The starting design is a 126-residue nanobody that sits against a BolA family transcriptional regulator from unclassified Candidatus Gracilibacteria, mainly through its CDR3 loop.

Target sequence: MNNLYIEVEKRLRNVFGENVNIDFHDEKGDGKHFYLYIVSDIFEGKSRVERSKVVYSLLDDLLKTDYIHALRLKLKTNSEIIN

Starting nanobody: QVQLQESGGGLVQAGGSLRLSCAASGSISGIDVMGWYRQAPGKEREFVAGITLEGLTFYADSVKGRFTISRDNAKNTVYLQMNSLKPEDTAVYYCAVGDRLLTASGIRLSDRPDYWGQGTQVTVSS

Predicted starting complex, target first:
Amino acid sequence: MNNLYIEVEKRLRNVFGENVNIDFHDEKGDGKHFYLYIVSDIFEGKSRVERSKVVYSLLDDLLKTDYIHALRLKLKTNSEIIN
Amino acid sequence: QVQLQESGGGLVQAGGSLRLSCAASGSISGIDVMGWYRQAPGKEREFVAGITLEGLTFYADSVKGRFTISRDNAKNTVYLQMNSLKPEDTAVYYCAVGDRLLTASGIRLSDRPDYWGQGTQVTVSS
Repeated sequence: MNNLYIEVEKRLRNVFGENVNIDFHDEKGDGKHFYLYIVSDIFEGKSRVERSKVVYSLLDDLLKTDYIHALRLKLKTNSEIIN
Repeated sequence: QVQLQESGGGLVQAGGSLRLSCAASGSISGIDVMGWYRQAPGKEREFVAGITLEGLTFYADSVKGRFTISRDNAKNTVYLQMNSLKPEDTAVYYCAVGDRLLTASGIRLSDRPDYWGQGTQVTVSS
């Protein structure tokens, strides 16, 4: 059984910590178009490009092999969450 | 809610230039990628150009070298300078705001932008 969610969750939590606020899901129901939401203070002081590069470096093989065709990102710090 | 207001469309002769503007208002904190789509009659809406908050730009192949996107973050406004216009550039141009999208080819504007403007007509006469 190939479980993309287990592998992605493992990689993300290894970097961002076990208790990080993550939402990763298939937003079109096609197993190809995913949404990734991460709230982490690791992003503090990082530009949107720098934050995207952190995520890309963790998942680039999945993007290049098309296990993830497109990944829509929201990458925030705790201080950037506005209710 | 983010509101997007386009301006600068009009009629121009082939070879001419136009500059489009799109101002964002409302709940503008957290706006990242802004860009332009266009839709000619009877055709699907297609991506034209996008720019990230940091100023990274990307373009559809059909407009590279002719169109330049730029951004004034203090005004939450994006601009599209359109030079060397051709009749096939005739379309309604829509401003869009959305999340960044990672693909194997790099950063793009989400194919599901969160907000759209009302559109501005660009007509290029031969």

Numbering is sequential along each chain, not by an antibody scheme, and substitutions always refer to the binder. In CDR3, R100 and L102 form backbone hydrogen bonds with target strand residues L73 and L71, while D99 forms salt bridges with target R72 and K74. D32 in CDR1 and E54 in CDR2 rest against target R48, on a helix. All structures and outcomes here are computed predictions, not measurements. Each step modifies the parent sequence, meaning the best design so far, and is compared with it.

The first step combines D99T, R100K and S110V and is expected to hurt badly. The variant cannot be placed reliably on the target. Threonine lacks the charge that pairs with target R72 and K74, a plausible but unisolated cause.

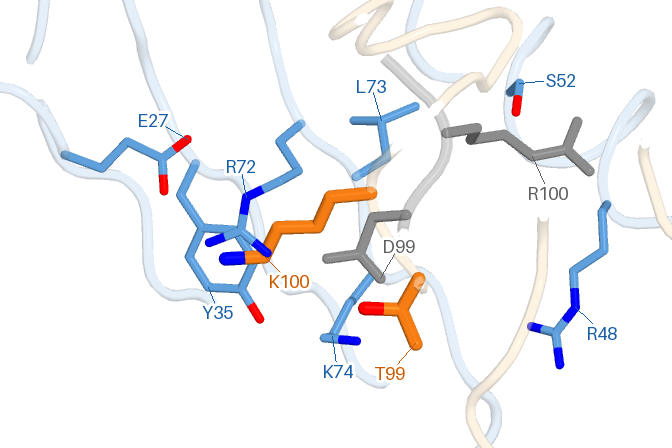
R100K and D99T are overlaid on the parent's pose near target R48, R72 and K74, with old side chains gray, new ones orange and target residues blue. These views use one predicted model apiece and draw its polar contacts as dashes; the text follows the consensus of the predictions, so the two can differ.

L101N is expected to hurt. Asparagine still lies against target L71 and R72 but loses leucine's contact with target A70, suggesting that a polar amide suits this spot less well.

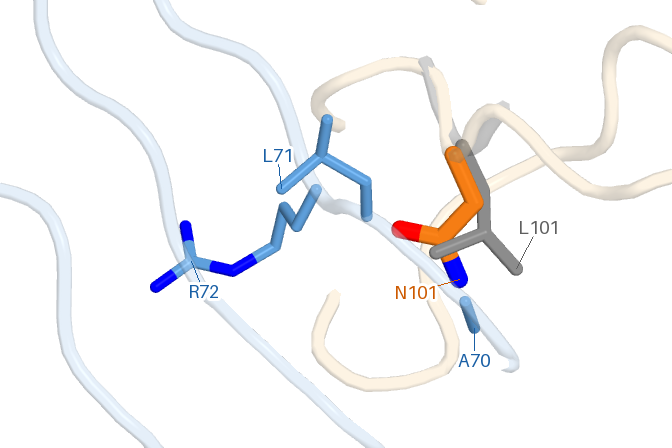
L101N is shown with target A70, L71 and R72.

R100M is expected to help and enters the parent sequence. Methionine keeps the packing against target R48 and the backbone bond to target L73. Removing a positive charge beside R48 probably relieves repulsion, and salt bridges appear from binder E54 to target R48 and from binder D32 to target K76.

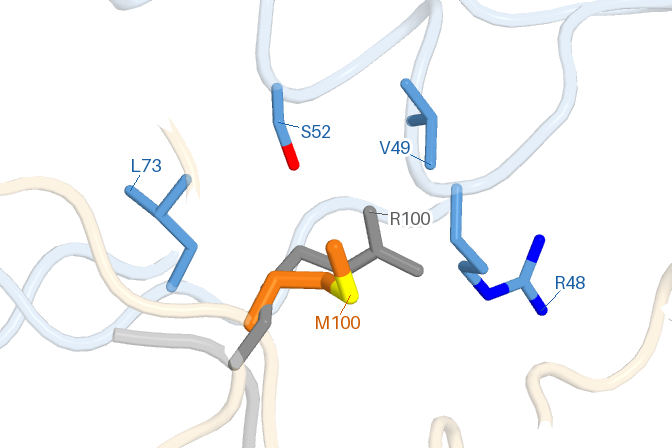
R100M is shown with target R48, V49, S52 and L73.

Together, L102I, T103N and D114N are expected to help, and all are carried forward. I102 keeps leucine's hydrophobic contacts with target V55, Y56, L63, L71 and L73, while N103 and N114 only graze the target. Binder L101 regains target A70 but leaves R72. These modest changes do not clearly explain the gain.

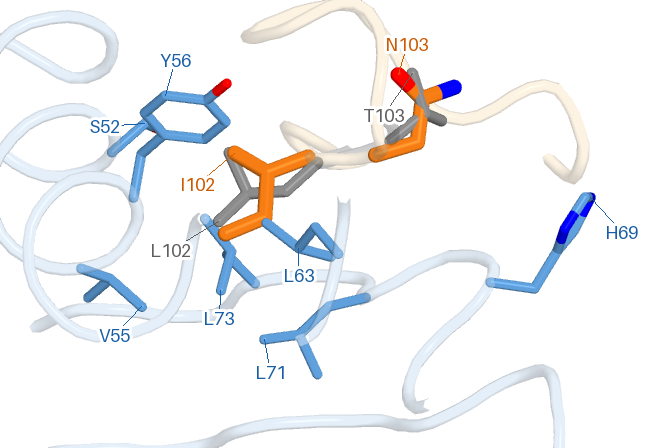
L102I and T103N are shown with target V55, Y56, L63, H69 and L71.

With M100G, L101P and S110P, the change is expected to hurt severely, and no dependable binding pose emerges. Glycine removes the side chain that meets target R48, and proline may distort the backbone running along the target strand.

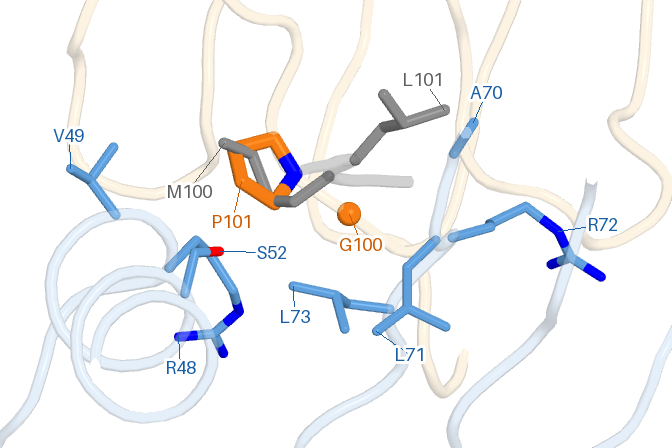
L101P and M100G are overlaid on the parent's pose near target R48, A70, L71 and L73.

The combination of L53I, L101S and I107V is expected to hurt. I53 packs against target R48, but S101 trades contact with target A70 for a hydrogen bond to the target L71 backbone, and the shorter V107 no longer reaches target K53. Lost nonpolar packing may outweigh the additions.

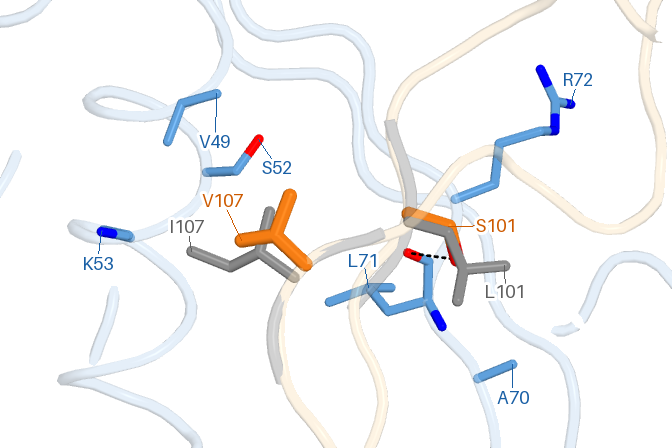
L101S and I107V are shown with target S52, K53, A70 and L71.

D99Y is expected to hurt greatly, leaving the nanobody's placement uncertain. A bulky, neutral ring cannot reproduce the salt bridges to target R72 and K74. Because the substitution stands alone, it points directly to the importance of this aspartate.

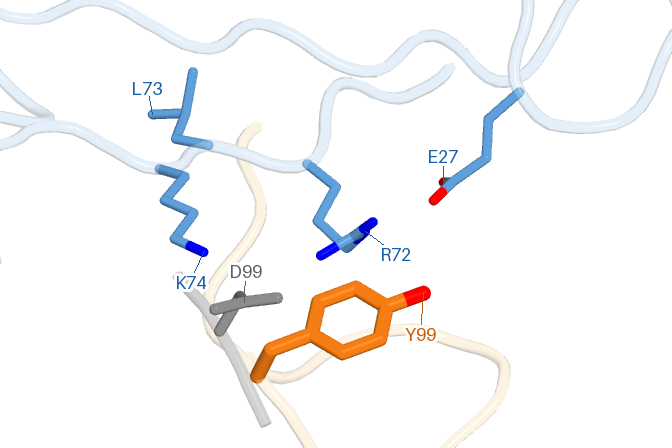
D99Y is shown with target E27, R72, L73 and K74.

The step making D99S, L101I and S110E is expected to hurt substantially. I101 packs against target L71 and R72 instead of A70, and E110 only brushes R72. S99 gives up the salt bridges to target R72 and K74, so even a small replacement fails to preserve them.

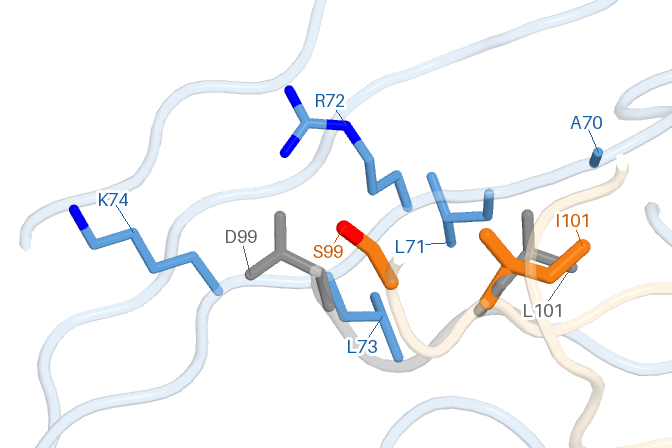
L101I and D99S are shown with target A70, L71, R72 and K74.

G30S, L53Y and R112D are jointly expected to help and join the parent sequence. S30 hydrogen-bonds to target R48, replacing glycine's backbone bond to target K74, and Y53 packs against R48, which leucine only grazed. D112 turns a like-charge encounter with target K28 into a salt bridge. Each change is chemically reasonable, but their contributions cannot be separated.

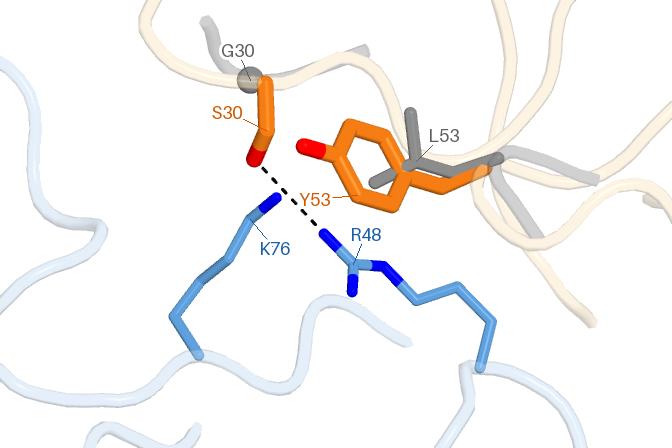
G30S and L53Y are shown with target R48 and K76.

Introducing Y53E, N103Y and G106T is expected to hurt considerably. E53 forms a salt bridge with target R48, Y103 packs against target H69 and A70, and T106 has no lasting contact. However, binder S30 loses its bond to R48 and binder I102 loses target V55, so the new contacts may come at the expense of the existing fit.

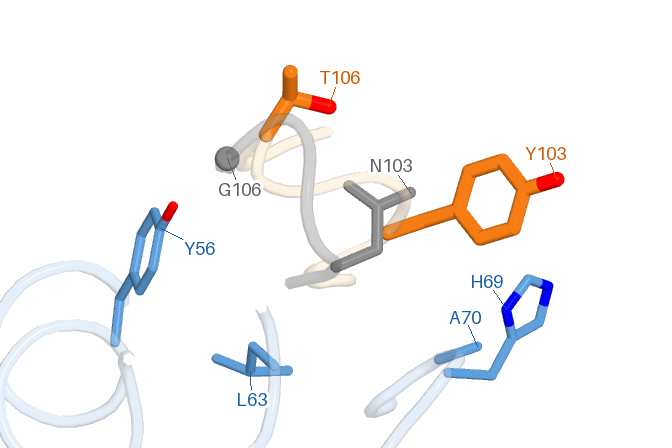
N103Y and G106T are shown with target Y56, L63, H69 and A70.

For D32L, L101Y and A104G, the set is expected to hurt heavily. Y101 adds contact with target R72, and G104 makes a backbone bond to target Y56. L32, though, abandons the salt bridges to target R48 and K76, and binder S30 and Y53 also disengage from R48, which may weaken that side of the interface.

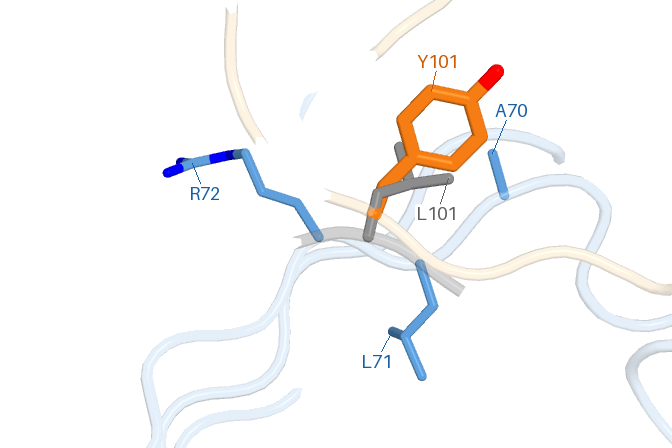
L101Y is shown with target A70, L71 and R72.

L101F is expected to hurt sharply. The ring extends packing from target A70 to L71 and R72, yet binder S30 and Y53 lose target R48, and binder D32 loses its salt bridge to target K76. The extra bulk appears to disturb contacts well beyond its own position.

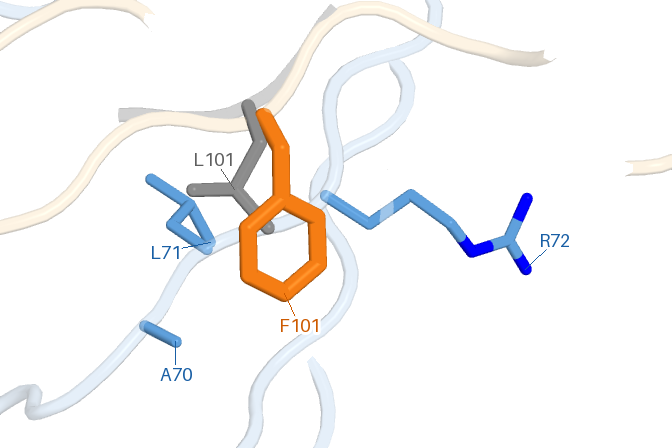
L101F is shown with target A70, L71 and R72.

Combined, S27G, L101M and I102Y are expected to hurt markedly. G27 loses only a faint contact with target I82, and M101 retains target A70. Y102 keeps its backbone bond but no longer packs against target V55, L63, L71 or L73, suggesting that tyrosine fits this hydrophobic patch poorly.

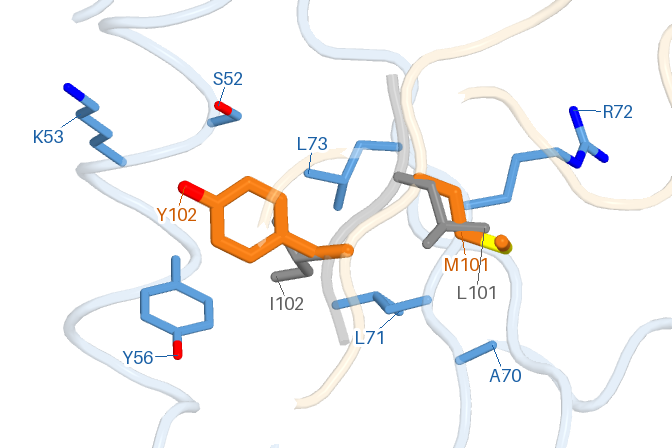
I102Y and L101M are shown with target S52, Y56, A70 and L71.

On its own, I107K is expected to hurt. Isoleucine packs against target S52 and K53, whereas lysine finds no stable contact, possibly because K53 repels it. The nanobody shifts, and binder S30 and D32 lose their interactions with target R48.

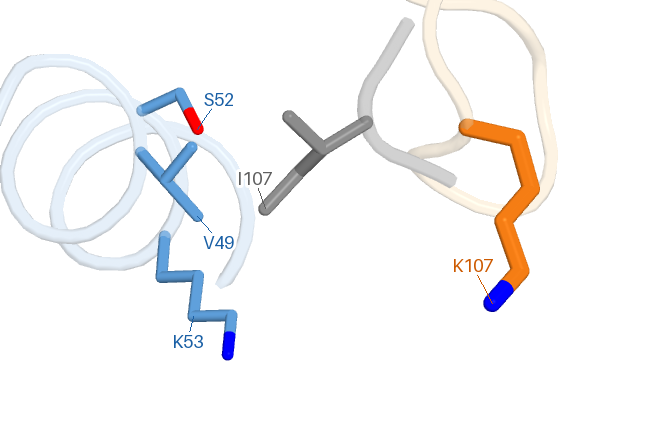
I107K is shown with target V49, S52 and K53.

D32V, E54Y and M100Y together are expected to hurt a great deal, and the complex has no trustworthy pose. All three alter residues that meet target R48. The loss of the acidic side chains at 32 and 54 is a likely contributor.

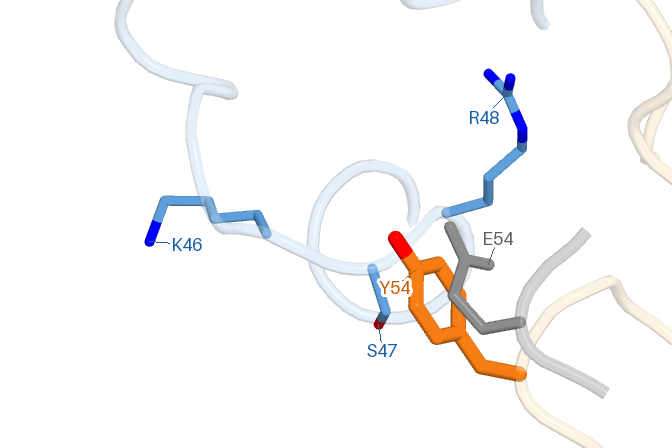
E54Y is shown with target K46, S47 and R48.

I28T is expected to make little difference and is not retained. Isoleucine only skims target I82, so losing that contact apparently costs little.

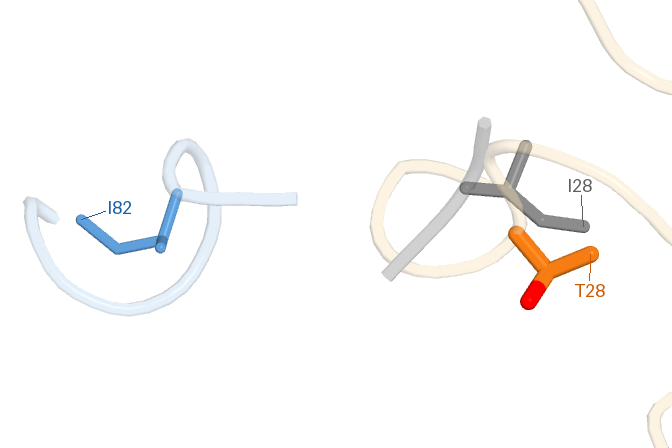
I28T is shown with target I82.

The step with S27A, S30M and I102Y is expected to hurt strongly. A27 makes no persistent contact, and M30 exchanges the hydrogen bond to target R48 for contacts with target K74 and K76. Y102 gains a hydrogen bond to target D60 but again loses target V55 and L73, consistent with a poorer hydrophobic fit, although tyrosine is never tested alone here.

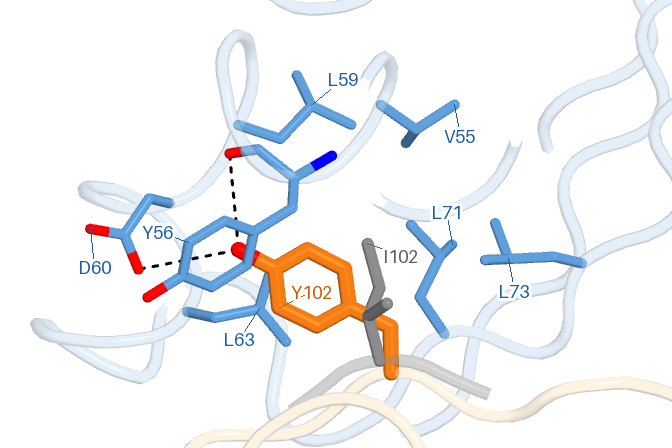
I102Y is shown with target V55, Y56, D60, L63 and L73.

The best design carries G30S, L53Y, R100M, L102I, T103N, R112D and D114N. It is predicted to bind far better than the starting design, and its interface is modelled with confidence.

Final nanobody: QVQLQESGGGLVQAGGSLRLSCAASGSISSIDVMGWYRQAPGKEREFVAGITYEGLTFYADSVKGRFTISRDNAKNTVYLQMNSLKPEDTAVYYCAVGDMLINASGIRLSDDPNYWGQGTQVTVSS

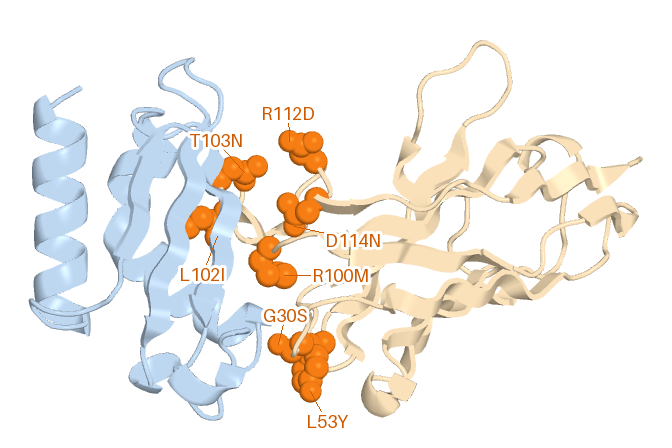
The final complex is shown with the target in pale blue, the binder in pale orange and side chains that differ from the start as orange spheres.

For this target, the predictions favor a CDR3 that hydrogen-bonds along the strand at target L71 and L73, with nonpolar side chains of moderate size. Binder position 100 does better with methionine than arginine beside target R48, position 101 prefers leucine against target A70, and position 107 prefers isoleucine to lysine against target S52 and K53. Leucine or isoleucine at 102 covers the patch formed by target V55, Y56, L63, L71 and L73.

Around this core, the predictions favor acidic residues facing the target's positive charges, most clearly D99 against target R72 and K74. With support only from grouped substitutions, they also favor D32 and E54 at target R48, D112 at target K28, and S30 and Y53 as further partners for R48. They disfavor removing the acids at 32, 54 or 99, placing positive charge at 100 or 107, making 101 polar, and putting aromatic rings at 101 or, less certainly, 102.